# Reading the interface of a minibinder for a mitochondrial glycoprotein

Our target is a mitochondrial glycoprotein, or possibly one domain of it. The site is largely helical and rich in acidic side chains, with methionines among them.

Here is the target: MLSLRTLTRSAPRVARNLTTTAIKTATRPSLLQTAFPASRLQCASAFSTSSIRSKSAAPESDAELVEKLASEIQMEEDMKAQEEIPTSVKDYMENGPFEILDTPGQEEVVLTRSFGDEKIRVTFSIADLNAYDPEADDFQDRGLLDEEDLDPSKPEDVDGTEEASSTSDSTQGFPARVNIIVEKKNKGALAIETVAEDGMIVVDNVYYYSDASHAYAKTTEAAHQRQDLYVGPPYGNLDEDLQVLLERYLDERGINQALAIFVPDYIDMKEQKEYLRWLKNVKGFIAA

And here is our starting design, a three-helix minibinder of 83 residues: MSDRWFERMFEFLEELLENAEDDDEFEKLLELLEYLIKRFYRRLIQAIRRRSSEDVIRRMIRFLEEMKEVYEEYLEEYRRRQQ

Here is the predicted structure of the unmutated complex.
Amino acid sequence: MLSLRTLTRSAPRVARNLTTTAIKTATRPSLLQTAFPASRLQCASAFSTSSIRSKSAAPESDAELVEKLASEIQMEEDMKAQEEIPTSVKDYMENGPFEILDTPGQEEVVLTRSFGDEKIRVTFSIADLNAYDPEADDFQDRGLLDEEDLDPSKPEDVDGTEEASSTSDSTQGFPARVNIIVEKKNKGALAIETVAEDGMIVVDNVYYYSDASHAYAKTTEAAHQRQDLYVGPPYGNLDEDLQVLLERYLDERGINQALAIFVPDYIDMKEQKEYLRWLKNVKGFIAA
Amino acid sequence: MSDRWFERMFEFLEELLENAEDDDEFEKLLELLEYLIKRFYRRLIQAIRRRSSEDVIRRMIRFLEEMKEVYEEYLEEYRRRQQ
């Protein structure tokens, strides 16, 4: 959808204004566009005349920081007021097979259900961006993505971005890690590591633990003991028919396309709520 | 964290800007779009510093450039309305 709005540059409805602007401003913003970081000047006079002389204990910069935090909170609340809740999230919360356990201030979200004699726990996290990638460091070191080249106020470098590679039809969504524990009383647990991407659940690993407490690994001791266990082979080495049957097993338990669509949208929503919550908490702490 | 929120918010702001006829509303929406762009830029810089994959970074750069282009077009439109 986003690219259709960009490609509607070919649509004539706003072309009159866009064409004129694009032709003349297809160059870069003037150096005046560096105003993005220029708010420092706005602080000077208020800073020097502020409350320090009138208050016995209030540090001068705290009031300015609180005011900046309040401004950020207002901008975030104004954006939230314009946002529509994704239908995928709304429908899944009403009709999905899991109970959702979302604790404010915690990055992890827990879904739980029963399925026959099984207890199923599904977890995902707003902190679950791509893990560190050593090639990203090399990418930056090669100068292809120098931070100066990315500055909104700076003109594009001589080489520019590689348009041909940027037109790929590769996956649009960011993958979300989804971990599943299926426990049977007195029979241990399966721990299944998956990725939700493009409306699909892709299994990375299936682990078995005869002691179900190791699958949960909530303590440092349990996590340490878990490292010594043989829990399973590399998933991709399994027979293809076995992999298909494992995917069907997950599907019947609710780990399926509906979940794969729901999880990324829920992560987005929770992350924005947690950021706003953090801003409010920090403002409250400093102002106290 | 997924970039889908930024993409949806960008689409919402674009739609609102396209339909805004009140100059005060248009100005406020431009402020929100500028804020969104600055917030995404900071996110992109952190993604580069934290070693995100090349494919992710390229998509983020492309999206950032798209938002900046759209912002400049609406900013120019706003300036015309003020004359």
């Amino acid at each position: 959808m986003l690219s259709l709005r960009t490609l509607t540059r070919s649509a004539p409805r706003v072309a009159r204004n866009l064409t004129t602007t694009a032709i003349k401003t297809a160059t870069r913003p003037s150096l005046l566009q560096t105003a993005f970081p220029a708010s420092r000047l706005q602080c000077a006079s208020a800073f020097s005349t502020s409350s320090i002389r009138s208050k016995s204990a209030a540090p001068e910069s705290d009031a300015e920081l609180v005011e900046k935090l309040a401004s950020e909170i207002q901008m975030e609340e104004d954006m939230k007021a314009q946002e529509e809740i994704p239908t995928s999230v709304k429908d899944y919360m009403e009709n999905g097979p899991f109970e959702i356990l979302d604790t404010p201030g915690q990055e992890e979200v827990v879904l739980t259900r029963s399925f026959g004699d099984e207890k199923i726990r599904v977890t995902f996290s707003i902190a679950d961006l791509n893990a560190y990638d050593p090639e990203a460091d090399d990418f930056q070191d090669r100068g292809l993505l120098d931070e100066e080249d990315l500055d909104p106020s700076k003109p594009e470098d001589v080489d520019g971005t590689e348009e041909a590679s940027s037109t790929s039809d590769s996956t649009q969504g960011f993958p979300a890690r989804v971990n599943i524990i299926v426990e049977k009383k007195n029979k241990g647990a399966l721990a299944i590591e998956t990725v939700a991407e493009d409306g699909m659940i892709v299994v990375d690993n299936v682990y078995y633990y005869s002691d179900a407490s190791h699958a949960y690994a909530k303590t440092t001791e349990a996590a340490h003991q878990r490292q010594d266990l043989y829990v399973g082979p590399p998933y991709g080495n399994l027979d293809e028919d076995l992999q298909v049957l494992l995917e069907r097993y997950l599907d019947e338990r609710g780990i399926n396309q509906a979940l794969a669509i729901f999880v990324p949208d829920y992560i987005d929503m929770k992350e924005q709520k947690e950021y706003l919550r953090w801003l409010k908490n920090v403002k409250g702490f400093i102002a106290a | 964290m997924s970039d889908r929120w930024f993409e949806r918010m960008f689409e919402f702001l674009e739609e609102l800007l396209e339909n805004a006829e009140d100059d005060d509303e248009f100005e406020k929406l431009l402020e929100l779009l500028e804020y969104l762009i600055k917030r995404f830029y900071r996110r992109l810089i952190q993604a580069i510093r934290r070693r995100s994959s090349e494919d992710v970074i390229r998509r983020m750069i492309r999206f950032l450039e798209e938002m900046k282009e759209v912002y400049e077009e609406y900013l120019e439109e706003y300036r015309r309305r003020q004359q």

All the structures and binding effects we discuss are computed; none is measured in a laboratory.

The binder's first two helices lie against target residues E72 to P86 and D265 to Q272. We compare each variant with the baseline, the best design so far. Substitutions always belong to the binder, and I will label the target's residues as such.

## K38L+R39D+E72D

We begin on helix 2, where K38 grazes target A35 and F36, and R39 forms a salt bridge with target E76 and a hydrogen bond with target Q272. The binder's E72 has no steady partner.

For binding, this trio is predicted to be strongly detrimental. The variant has no reliable placement, plausibly because aspartate at 39 faces an acid that arginine used to attract.

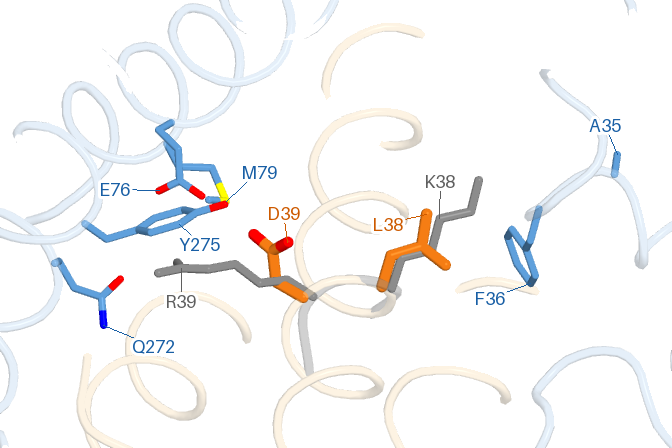
K38L and R39D, overlaid on the baseline pose near target F36, E76 and Q272, with old side chains gray, new ones orange and target residues blue. The close-ups each come from a single predicted structure, whose polar contacts are dashed; the text goes by what most predictions agree on, which may be fewer bonds.

## E31F+E54N

E31, on helix 2, brushes target M75, and E54, on helix 3, brushes target R142.

The change is predicted to hurt binding. No dependable pose emerges, and such faint original contacts do not tell us why.

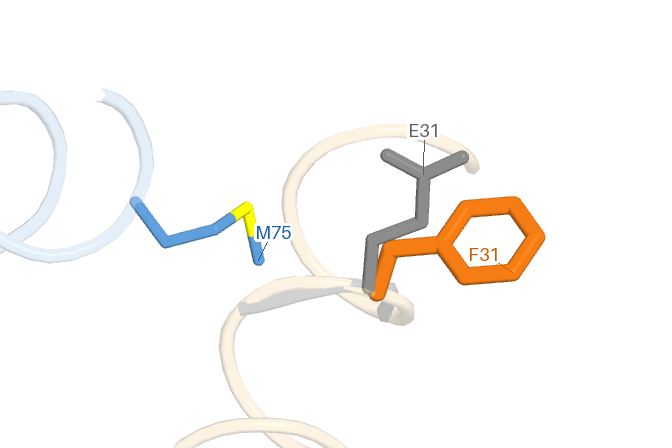
E31F beside target M75, overlaid on the baseline pose.

## E34D+R62I

On helix 2, E34 rests against target F36. R62, on helix 3, holds no lasting contact.

Applied to the baseline, the pair strongly disfavors predicted binding, leaving the pose uncertain. The shorter aspartate may miss the aromatic ring, and both new residues suit helices less well.

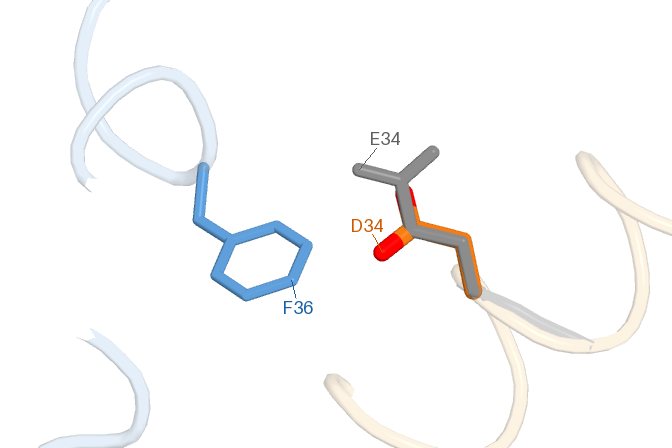
E34D beside target F36, overlaid on the baseline pose.

## L32I+R43Q+E72P

Binder L32 sits against target M75 and D78, while R43 pairs with target E271. E72, on helix 3, is unengaged.

In the prediction, this set is very detrimental, with no clear docking position. We have several suspects: altered branching at 32, a lost charge at 43, and a proline that could break helix 3.

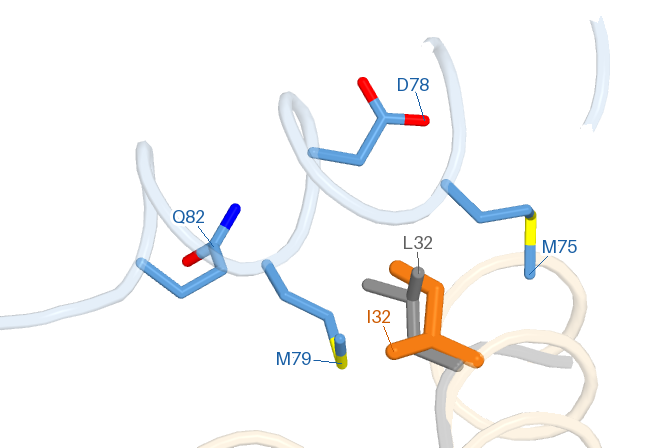
L32I near target M75, D78 and M79, overlaid on the baseline pose.

## R8W+E14Q+R80A

On helix 1, R8 lies against target P86 and forms salt bridges with target D265 and D268. E14 has no regular partner, and R80 skims target T20 and T21.

The change is expected to hurt binding, and the placement becomes unreliable. Tryptophan cannot supply arginine's charge, which seems the likeliest cost.

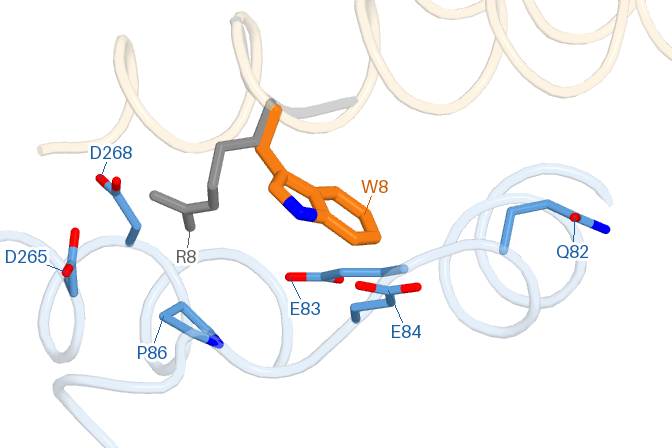
R8W near target P86, D265 and D268, overlaid on the baseline pose.

## E18D+E66Q

Neither E18 on helix 1 nor E66 on helix 3 touches the target consistently.

Applied to the baseline, the pair is computed to be about neutral, so we leave it behind. The new residues are equally unengaged, probably explaining the tolerance, though the pose shifts and binder Y35 stops packing against target E72.

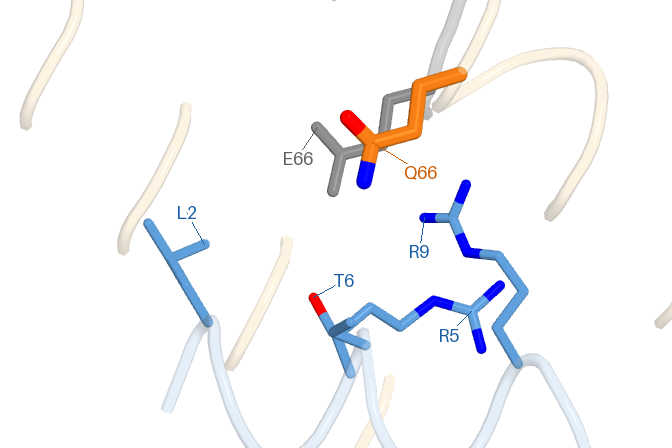
E66Q with target L2, R5, T6 and R9.

## I45A+I61W

I45, on helix 2, has no steady contact. I61, on helix 3, leans on target L150.

For predicted binding, this variant is roughly neutral, and the baseline stands. W61 spreads across target L150, D151 and P152, while the shifted pose separates binder L32 from target M75. Notice that extra contact need not mean a better design.

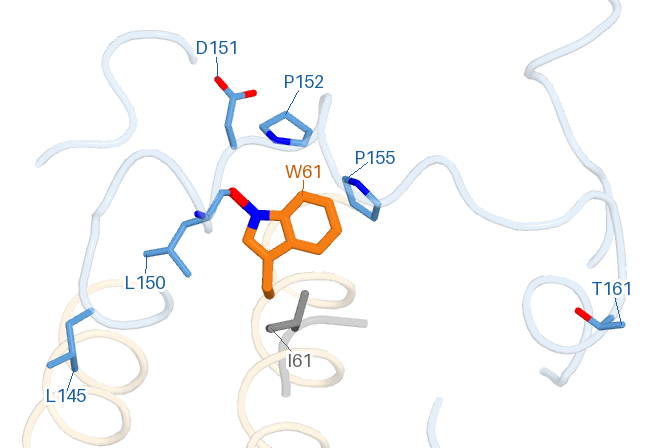
I61W with target L150, D151 and P152.

## E15L+L32H+R42Y

We return to binder L32, against target M75 and D78. Neither E15 nor R42 has a stable partner.

The change hurts modelled binding, and no convincing pose results. Histidine's polar ring may fit poorly beside methionine, although the other substitutions could contribute.

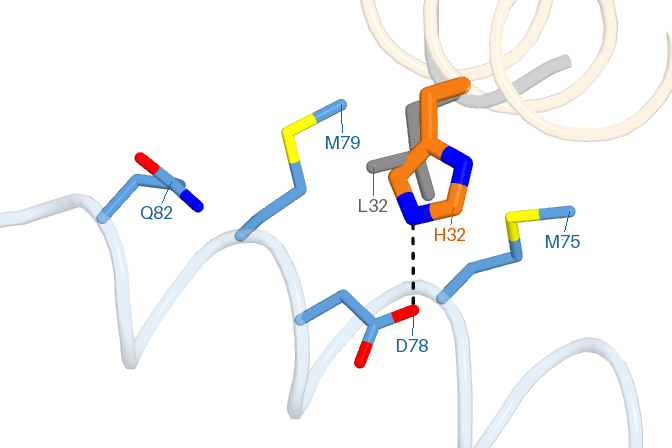
L32H with target M75, D78 and M79.

## Y35F+I48A+K68N

Y35, on helix 2, nestles among target E72, M75, E76 and M79, and hydrogen-bonds to both glutamates. I48 grazes target L145, and K68 makes no lasting contact.

Applied to the baseline, these substitutions sharply disfavor predicted binding. The pose is unresolved. Phenylalanine keeps the ring but lacks the hydroxyl, suggesting that those hydrogen bonds matter.

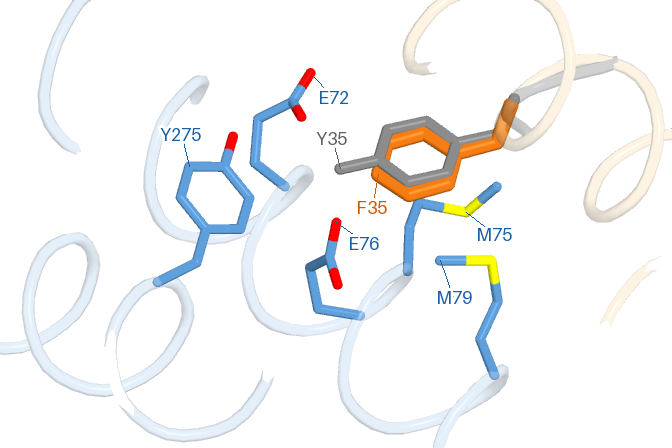
Y35F among target E72, M75, E76 and M79, overlaid on the baseline pose.

## E7D+E11R+Y35L

Here that same tyrosine, set among the target's glutamates and methionines, changes alongside E7 and E11, both unengaged on helix 1.

For binding, the combination is predicted to be highly detrimental, again without a trustworthy pose. Leucine, like phenylalanine, has no hydrogen-bonding side chain, which supports our reading without isolating it.

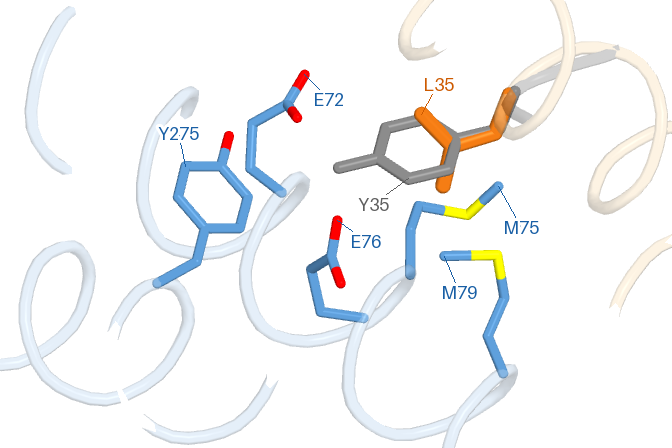
Y35L among target E72, M75, E76 and M79, overlaid on the baseline pose.

## I48S+R58K

I48, on helix 2, only just reaches target L145. R58, on helix 3, has no consistent partner.

The change is predicted to hurt binding badly, with no settled placement. The contacts do not explain this; perhaps serine weakens the binder's own packing.

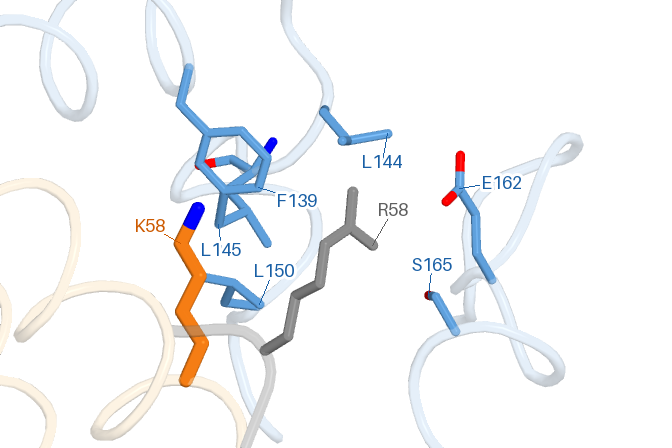
R58K near target L144, L145 and L150, overlaid on the baseline pose.

## E15R+R50Q

E15, on helix 1, holds no steady contact, and R50, at the end of helix 2, brushes target Y132.

Applied to the baseline, the pair favors predicted binding, and we carry both forward as our new baseline. R15 is also unengaged, while Q50 brushes target N130. The pose shifts, releasing the packing of binder L32 on target M75 and binder Y35 on target E72. These contacts offer no clear explanation, though positive charge at 15 may suit the acidic site.

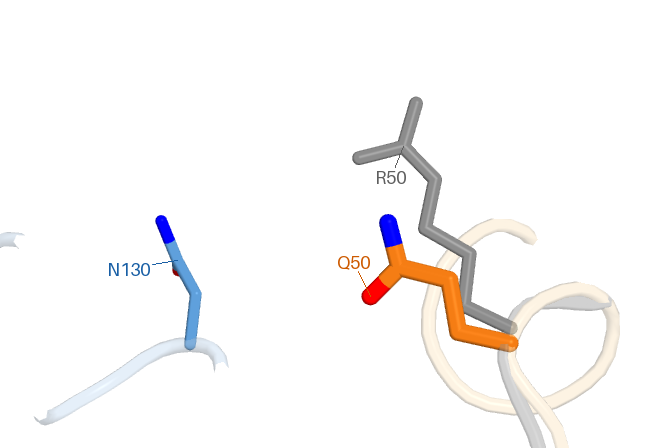
R50Q beside target N130, with the earlier binder overlaid on the variant's pose.

## R8E+E31Q+I37T

In this baseline, R8 touches target P86 and pairs with target D265. On helix 2, E31 skims target M75 and I37 is unengaged.

For binding, this set is computed to be severely detrimental, and the pose is indeterminate. Both replacements of R8 remove its positive charge, and glutamate probably adds repulsion.

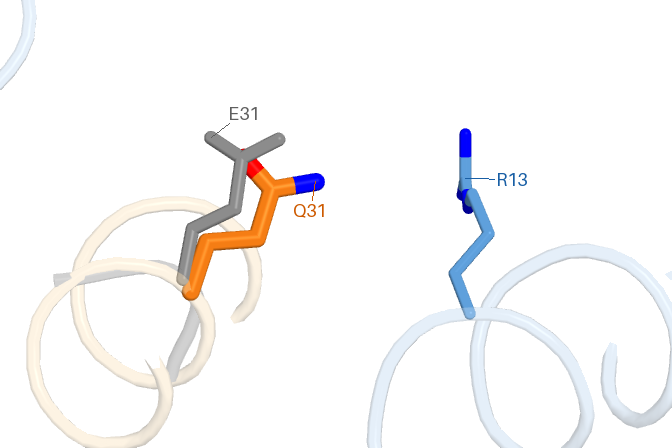
E31Q near target R13, overlaid on the baseline pose.

## K38D+V56I+L75I

K38 on helix 2 and L75 on helix 3 now lack steady contacts, and V56 grazes target D133.

The change is about neutral for predicted binding, and we do not keep it. None of the new residues engages the target, though binder I61 meets target L18 as the pose moves. These positions appear peripheral.

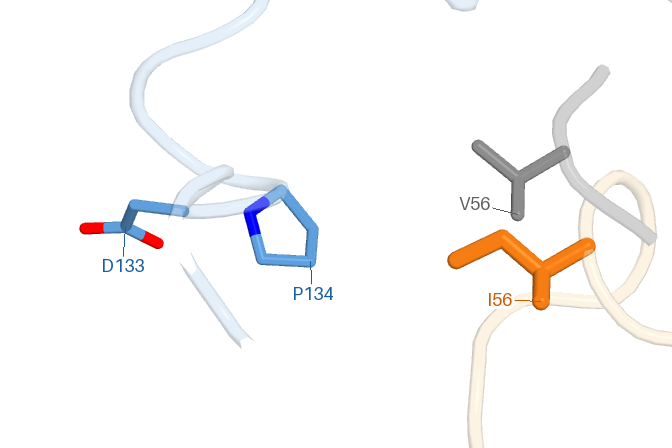
V56I near target D133 and P134.

## R4E+K28G+E54A

R4 forms a salt bridge with target D265 and a backbone hydrogen bond with target D268. K28, on helix 2, lies against target D78 and pairs with its charge. E54 skims target R142 and L144.

Applied to the baseline, the trio is expected to disfavor binding heavily. No credible pose remains, probably because we remove positive partners for the target's aspartates on both helices at once.

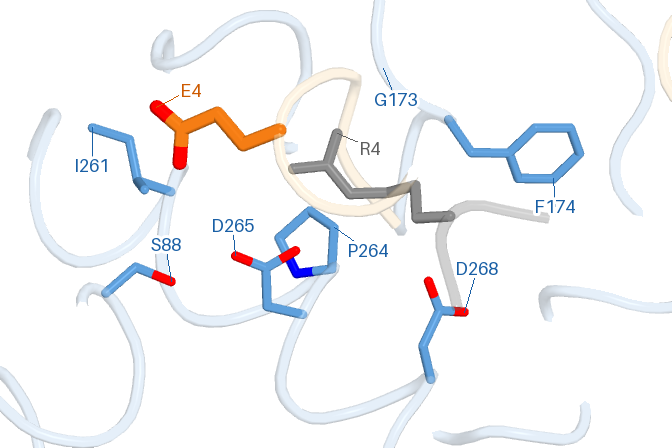
R4E near target D265 and D268, overlaid on the baseline pose.

## E31K+L32F+R42D

All three sit on helix 2. E31 brushes target M75, binder L32 rests on target D78 and M79, and R42 now pairs with target E72.

For modelled binding, the set is strongly detrimental, and its placement is uncertain. Phenylalanine may be too bulky at 32, and aspartate at 42 would face a like charge.

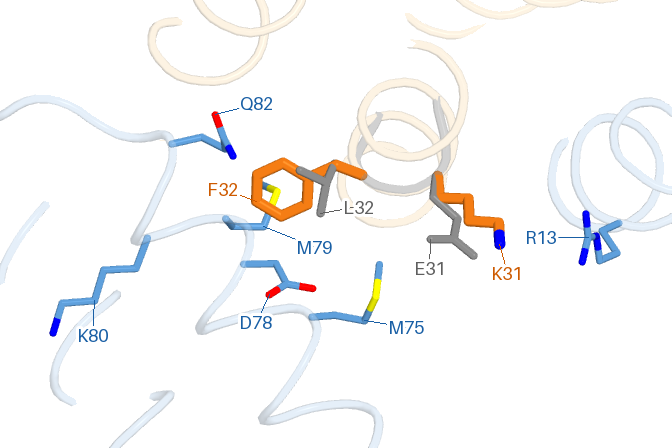
L32F and E31K near target M75, D78 and M79, overlaid on the baseline pose.

## F12V+I61E+K68I

F12, on helix 1, lies against target Q82 and E84. On helix 3, neither I61 nor K68 has a steady partner in this baseline.

The change is predicted to help binding greatly, and we keep all three. V12 retains phenylalanine's partners, E61 stays unengaged, and I68 packs against target L32. In the shifted pose, binder Y35 regains its packing on target E72, while binder W5 leaves target D268. The new hydrophobic contact is an appealing explanation, but we cannot apportion the credit.

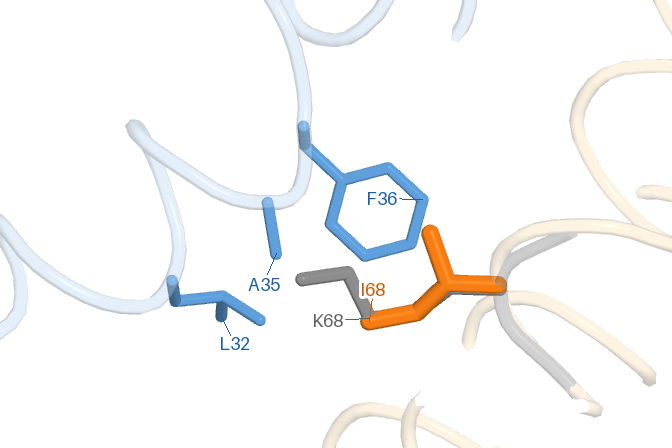
K68I with target L32, A35 and F36, with the earlier binder overlaid on the variant's pose.

## The resulting design

Our best design carries F12V+E15R+R50Q+I61E+K68I. Its predicted binding is far better than the start's, and its interface is modelled with confidence.

Here is its sequence: MSDRWFERMFEVLERLLENAEDDDEFEKLLELLEYLIKRFYRRLIQAIRQRSSEDVIRRMERFLEEMIEVYEEYLEEYRRRQQ

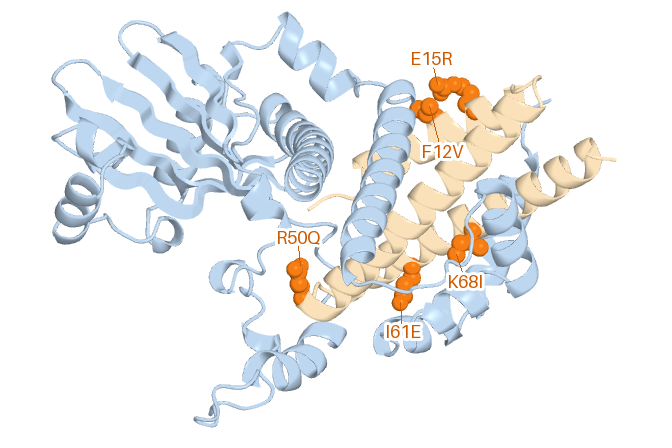
The whole final complex, with the target pale blue, the binder pale orange and side chains that differ from the start as orange spheres.

## What this target wants

Since every variant combines substitutions, our lessons about single positions are inferences. First, the predictions favor positive side chains facing the target's acids: R4 and R8 at target D265, K28 at target D78, and R39 at target E76. In the final complex, R15 joins them by pairing with target E84.

Second, they favor close packing around target M75 and M79. Binder W5, M9, L32, Y35 and L36 all meet target M79. Position 35 appears to need tyrosine's ring and hydroxyl, and leucine fares better at 32 than any alternative tried.

At the edges, valine suffices at binder position 12, and hydrophobic groups suit a neighboring patch, where binder I68 and Y41 meet target L32 and binder I37 meets target F36.

Finally, the predictions argue against acids at binder positions 4, 8 and 39, against removing the hydroxyl at 35, and against proline or glycine within the helices. They also counsel care with I48, since both variants that shrink it fare much worse despite its faint contact with the target.